The starting design is a 63-residue minibinder that lays its second and third helices across a largely helical surface of its target, an alkylhydroperoxidase AhpD family core domain protein from Corynebacterium.

Target: MNSINLNRTHKTFSASAVALEATARRVDKDTRLTVQLRASFINNCRYCIELHSCEAGKRGWDDNRIALLRDTRPGDWSATDLSDDTVLVLEFTDMGTRLSEIEPHQREVLIQRVVDRFGVNGASDLITAITAINMWNRISVLSGK

Starting binder: SYDELLEKLVKKLGFTDLDDDEKNLFPDIVYYFGFDITDPDDQKDMKKLFKVALKVYRKENGR

Here is the predicted structure of the unmutated complex.
Amino acid sequence: MNSINLNRTHKTFSASAVALEATARRVDKDTRLTVQLRASFINNCRYCIELHSCEAGKRGWDDNRIALLRDTRPGDWSATDLSDDTVLVLEFTDMGTRLSEIEPHQREVLIQRVVDRFGVNGASDLITAITAINMWNRISVLSGK
Amino acid sequence: SYDELLEKLVKKLGFTDLDDDEKNLFPDIVYYFGFDITDPDDQKDMKKLFKVALKVYRKENGR
Repeated sequence: MNSINLNRTHKTFSASAVALEATARRVDKDTRLTVQLRASFINNCRYCIELHSCEAGKRGWDDNRIALLRDTRPGDWSATDLSDDTVLVLEFTDMGTRLSEIEPHQREVLIQRVVDRFGVNGASDLITAITAINMWNRISVLSGK
Repeated sequence: SYDELLEKLVKKLGFTDLDDDEKNLFPDIVYYFGFDITDPDDQKDMKKLFKVALKVYRKENGR
């Protein structure tokens, strides 16, 4: 099978994607991994799951935490033992990854909850992390990886 | 190990004096594009992308 490889055929786009990633690291490492793993499980991005699961393991995450991010359905986060802050991050990640699956009013309510808890800057930092990982999920999956 | 090979390659490509956050950019780039760290053509492309990542990251963090 002919391989799609944007780093060879679309060098400026690839450099721009790398630059975007470098701007999207203001959230703390555990929050970043939470966003990265959850979005990657939703989008079924095998490379991203492998990469970020390995990173999480090196940071001391146990297999149960990774399994929660894989197996929990949107809307079921409050039934877990995860902290309220982590649940809110996961709800925001779910919405940001599956934008068409939540009603506009419910989106506005969730956005306001995120702003109320983390401030405008914290919410903005989360948006950059969610956007960046979804970009990589798209690049990887659409390239046939 | 793969991590040891990548760390040696990063140093060989001229990237030294990196803090932990800066080091963590490079494995992500390798994985996201599916680079082969043993391929010389891939190494050349990785070096260009690593330079972009490091420059932008340092600018974002007040360097």

All structures and outcomes here are computed rather than measured, with each change judged by how a structure prediction model scores the interface.

On the binder's second helix, Y32 and F33 meet target W136, while I29 touches target V18. On the third, L49, V52 and V56 follow the target's small hydrophobic residues from A15 to A22. Around these contacts, acidic binder side chains pair with the target's lysines and arginines. Each step alters the incumbent, the best design so far, and is compared with it.

The first step, D3N/Y31Q/Y32F, brings a large predicted loss. Without its hydroxyl, binder residue 32 cannot hydrogen bond to target H52, and it also leaves target C48 and I133. Binder Q31 loses target E50, and N3 gives up the salt bridge to target K58. Any of the three could contribute.

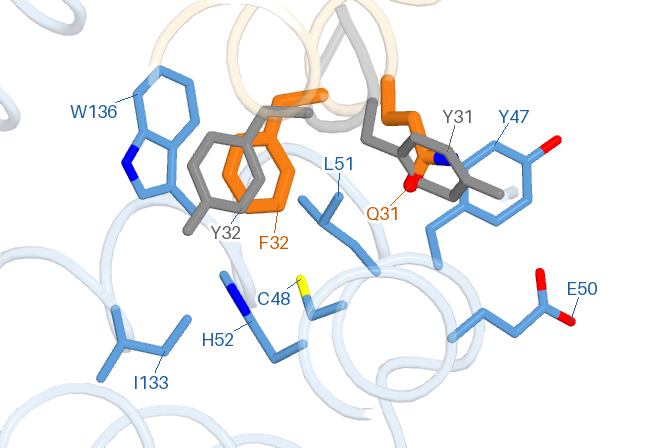
Y32F and Y31Q near target L51, H52 and W136, with old side chains in gray, new ones in orange and target residues in blue. Only one of the repeated predictions is pictured each time, with dashes for its possible hydrogen bonds; the text follows the consensus of the predictions, so the two can differ.

D45N, on the third helix, leaves computed binding about level. The neutral amide only grazes target K11, where aspartate forms a salt bridge, which suggests that this pair contributes little. The incumbent stays.

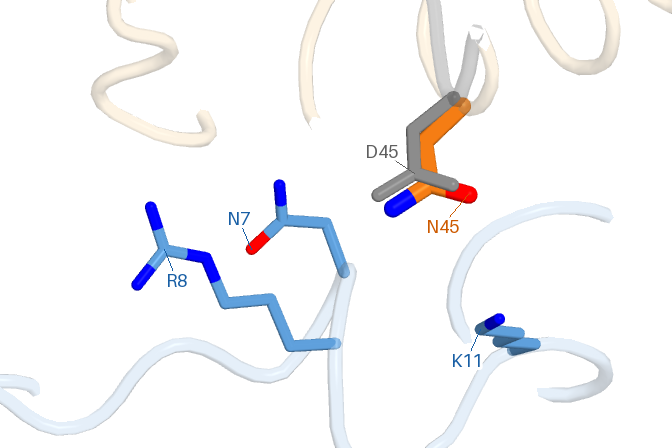
D45N beside target N7, R8 and K11.

With L49K/V52G/E60K, computed binding goes down sharply. Binder K49 adds hydrogen bonds to target N7 and S14, but G52 has no side chain to cover target A19, and K60 trades a salt bridge with target R26 for contact between like charges. Glycine may also loosen the helix.

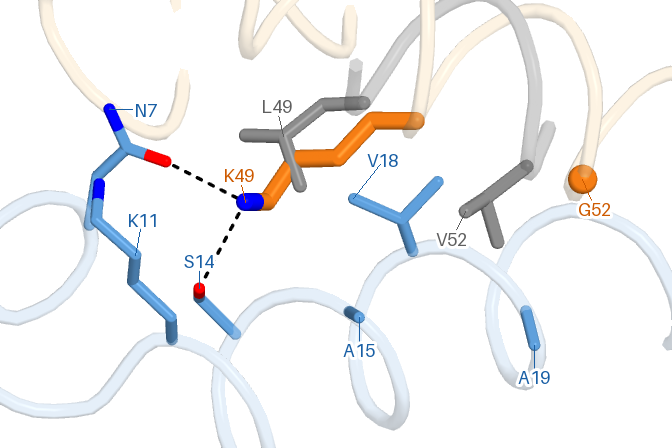
L49K and V52G with target S14, A15, V18 and A19.

D28N/Y31R/F35L is inferior by the score. Neutralizing binder D28 eases its close approach to target E21 and E55, but sacrifices its salt bridge with target R25. Binder R31 loses the tyrosine's contact with target E50, while L35 still rests on target N7.

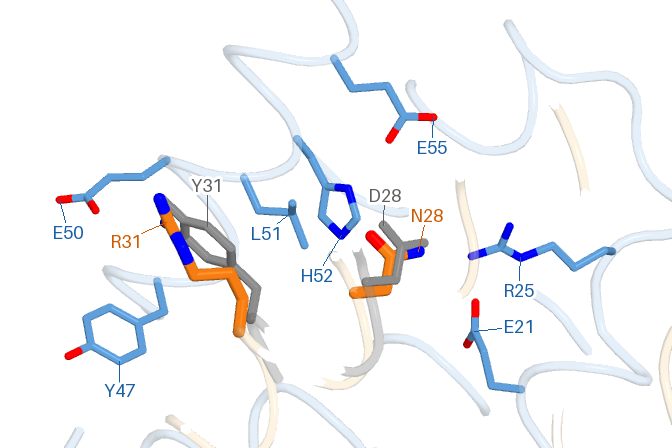
D28N and Y31R among target E21, R25, E50, L51 and E55.

N24S/V56A comes out ahead in the prediction and becomes the incumbent. Binder S24 hydrogen bonds to target R25, which asparagine hardly reaches. The smaller A56 keeps target A19 and releases A22, which binder L25 now touches. The new bond or a closer fit could explain the gain.

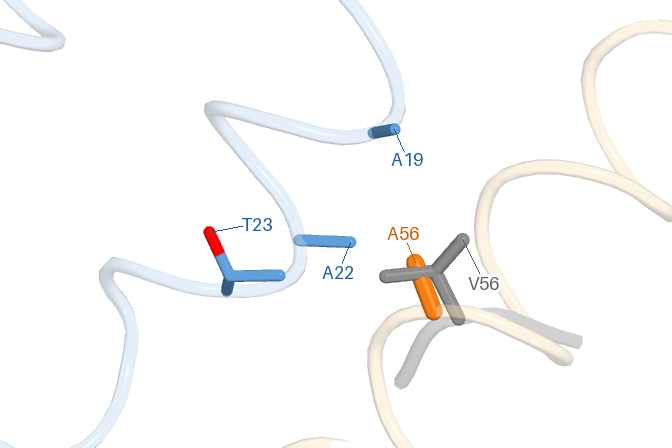
V56A facing target A19, A22 and T23.

L49K/A53L gives a predicted loss. Binder K49 again bonds to target N7, and L53 reaches target V18 and A22, yet the recently gained S24 and L25 contacts disappear. Added bulk on the third helix may be shifting the second.

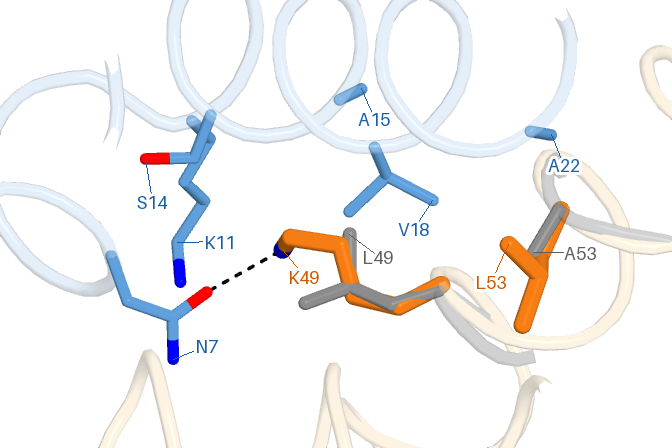
L49K and A53L with target N7, S14, V18 and A22.

S24W/I29L/D45H falls far behind in the prediction. Binder W24 lies against target K29 and E55, exchanging the hydrogen bond to R25 for a large ring among charges. L29 retains target V18, and H45 loses the bridge to target K11. Since D45N tolerates losing that bridge, its absence alone is an unlikely explanation.

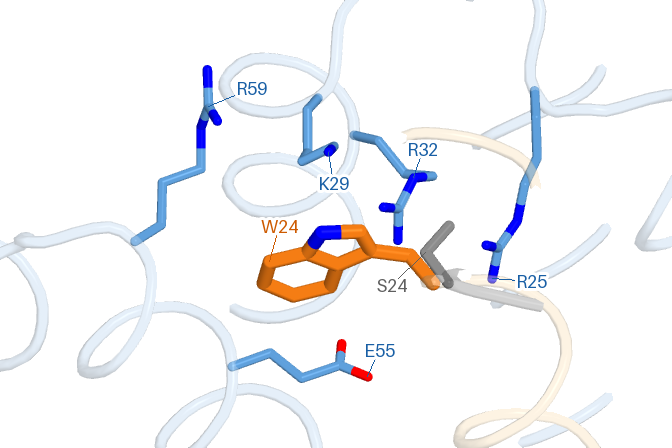
S24W near target R25, K29 and E55.

Computed binding goes up with N61F, which is carried forward. Near the end of the binder's third helix, asparagine only brushes target R26, whereas phenylalanine packs against both R25 and R26. Arginine offers an aromatic ring a long hydrocarbon stem and a flat charged tip, a plausible basis for this single replacement's gain.

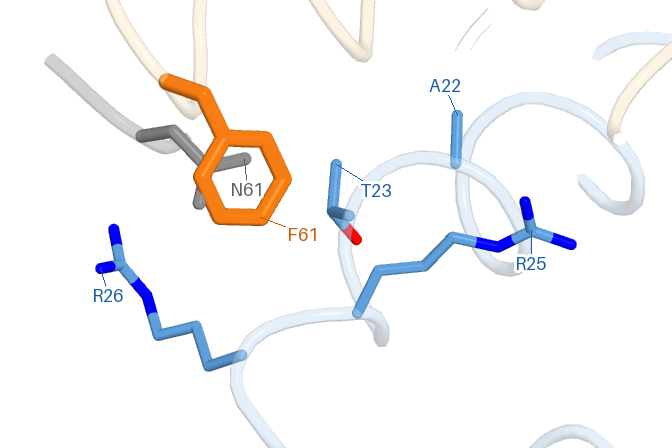
N61F beside target R25 and R26.

I29W/Y32E/L49P produces a large predicted loss. Binder E32 loses the bond to target H52 and brings a negative charge near target E21. P49 keeps only target A15, and proline tends to disrupt helices. W29 adds contact with target A22, but its own effect cannot be separated.

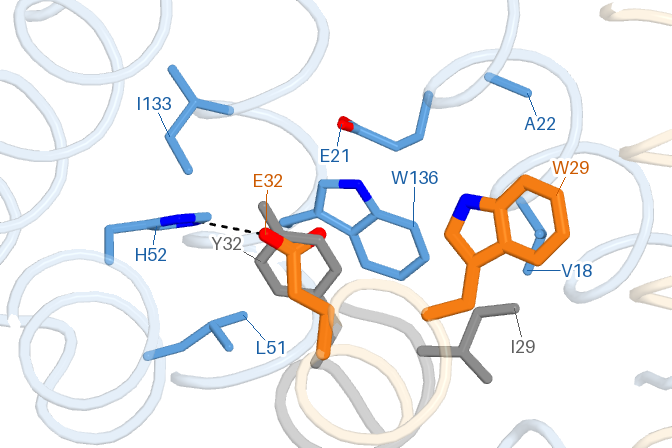
Y32E and I29W with target V18, E21, H52 and W136.

S24N/Y31R/F35L comes out behind in the prediction. Binder N24 forfeits the hydrogen bond to target R25, and L35 scarcely meets target N7. R31 makes a backbone hydrogen bond to target Y47 but no longer packs against E50, despite their opposite charges.

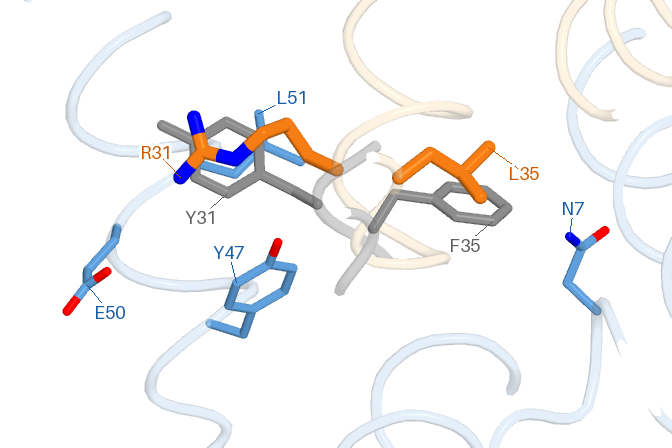
Y31R and F35L with target N7, Y47, E50 and L51.

T38K makes essentially no difference to the score and is not kept. Neither side chain at this binder loop position has a lasting contact with the target.

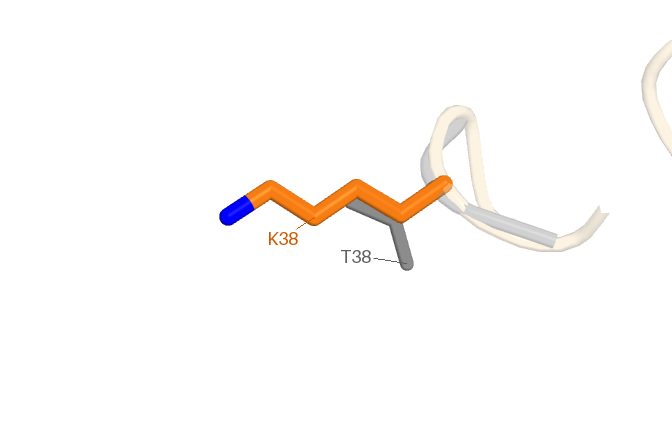
T38K, with no target residue close enough to be drawn.

Y32I sends computed binding steeply down. The binder's tyrosine touches target C48, L51, H52, I133 and W136 and hydrogen bonds to H52, while isoleucine retains only W136. This replacement isolates the position, and it suggests that hydrophobicity is not enough without the ring's reach and polar tip.

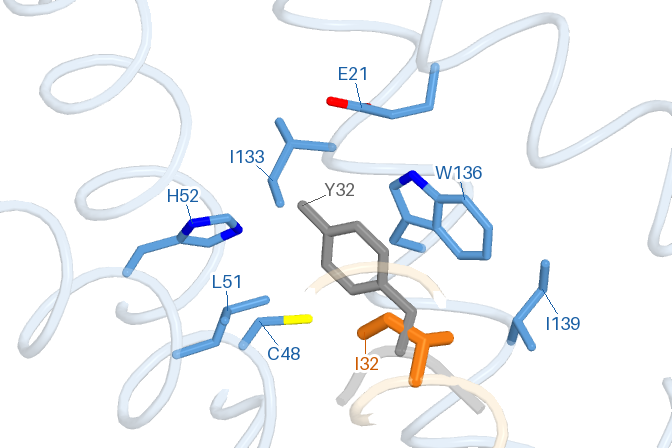
Y32I among target C48, L51, H52, I133 and W136.

D28G/F61S is inferior to the incumbent by the score. Binder G28 loses the salt bridge to target R25 and most contact with L51, while S61 is too short to cover target R25 and R26. Both replacements thus withdraw a partner from the same arginine.

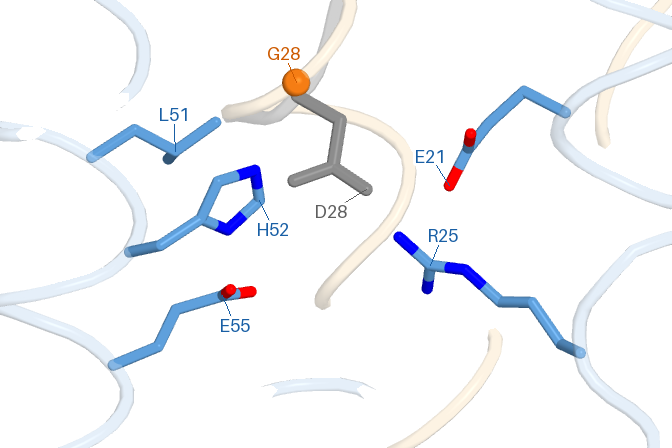
D28G near target E21, R25, L51 and E55.

For D3I/A53S/F61Q, the outcome is a predicted loss. Binder I3 cannot pair with target K58, S53 slips away from target V18, and Q61 finds no stable partner. Glutamine is longer than serine, but it does not reproduce the ring's packing either.

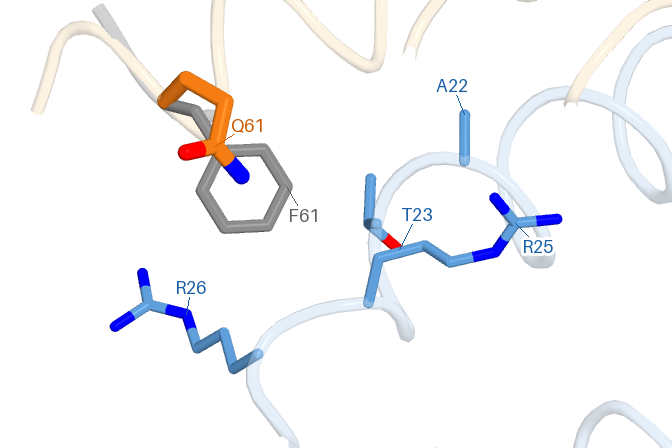
F61Q beside target R25 and R26.

L25I/A53I is far inferior by the score. Binder I25 holds target R25 but loses A22, while I53 spreads over target V18, E21 and A22. Both side chains branch close to the backbone, which may fit poorly where the helices pack tightly.

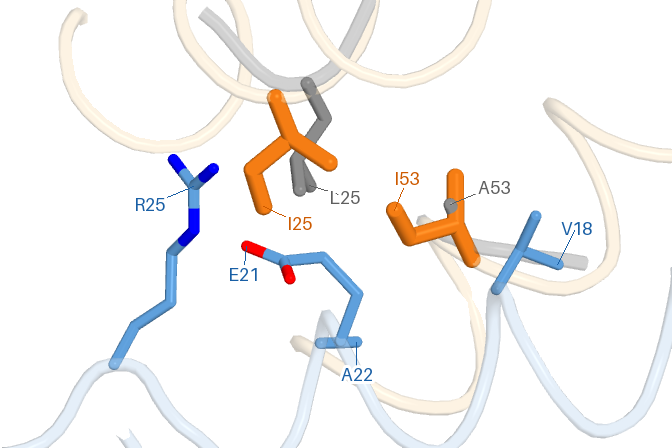
A53I and L25I with target V18, E21, A22 and R25.

D19N/S24D/G34A yields a predicted gain, and all three enter the incumbent. Binder D24 gives up serine's bond to target R25 and takes over the salt bridge to target K29 from binder D21. In the loop after the second helix, A34 adds a methyl group that meets target Y47 and K145. N19 has no lasting target contact. The changes at 24 and 34 are the more visible explanations, though none is tested alone.

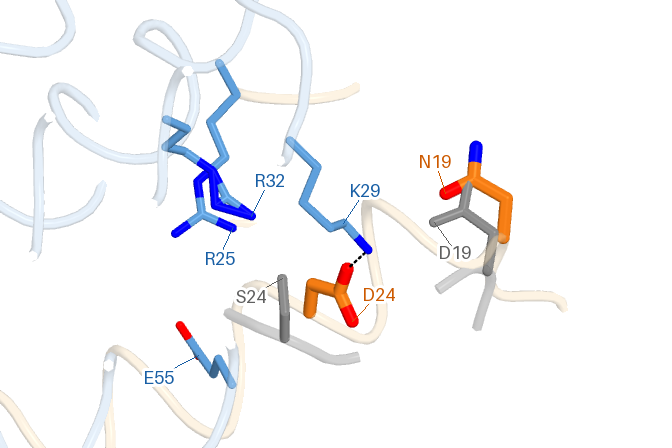
S24D and D19N with target R25, K29, R32 and E55.

A53V/F61N drops computed binding by a wide margin. Binder V53 packs against target V18 and A22, but N61 undoes the aromatic contact with target R25 and R26. Losing the ring probably explains part of the drop, and crowding at 53 may add to it.

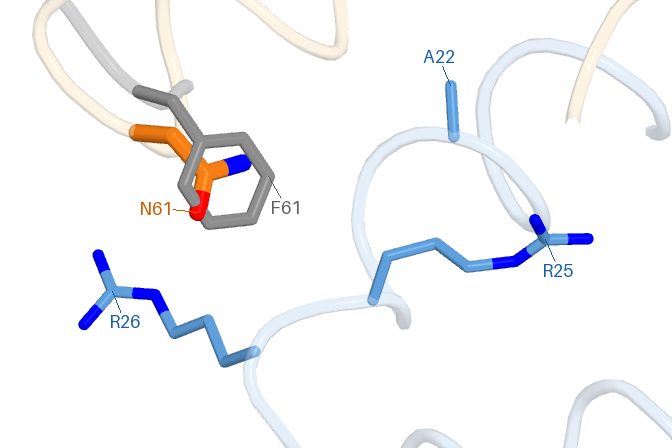
F61N near target A22, R25 and R26.

With D24N/Y31R, computed binding goes down. Binder N24 loses the salt bridge to target K29, and R31 touches target Y47 and L51 but leaves E50. Every design carrying Y31R falls behind, although each has other replacements too.

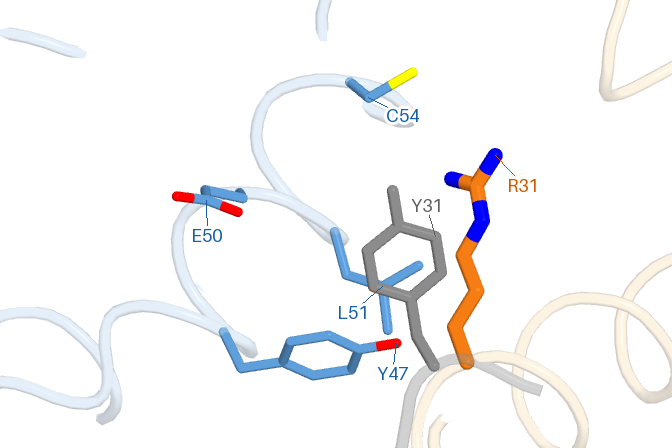
Y31R beside target Y47, E50 and L51.

The best design overall carries D19N/N24D/G34A/V56A/N61F. It is far superior to the start by the score, and its interface is predicted with confidence.

Final binder: SYDELLEKLVKKLGFTDLNDDEKDLFPDIVYYFAFDITDPDDQKDMKKLFKVALKAYRKEFGR

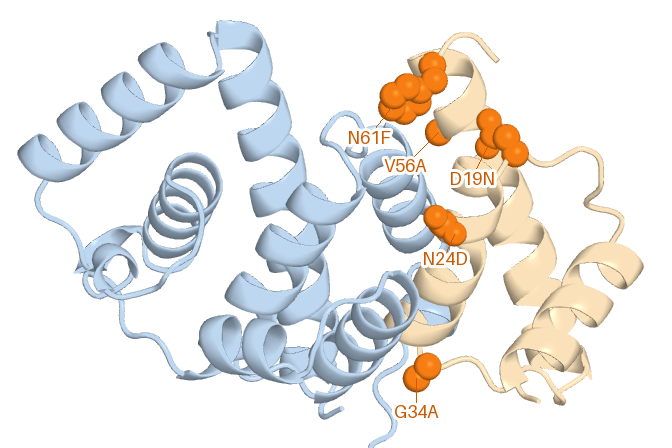
The final complex, with the target in pale blue, the binder in pale orange and side chains that differ from the start as orange spheres.

Against this target, the predictions most clearly favor two aromatic residues on the binder: tyrosine at 32, reaching among target C48, L51, H52 and W136, and phenylalanine at 61, against target R25 and R26. Between them, binder L25, I29, F33, L49 and V52 cover the hydrophobic strip around target V18, with compact alanines at 34, 53 and 56. Binder Y31 on target E50 and L51 also appears worth keeping, as do the acids at 24, 28 and 60 that pair with target K29, R25 and R26. These preferences rest on combined replacements, and F33 is never varied. The charge at binder 45 seems dispensable, and position 38 accepts lysine.

The predictions argue against removing the ring at binder 32 or 61 and, less directly, against bulk at 53, lysine or proline at 49, and glycine within the contacting helices. Extra contacts alone are a poor guide, since several designs that add them still lose computed binding.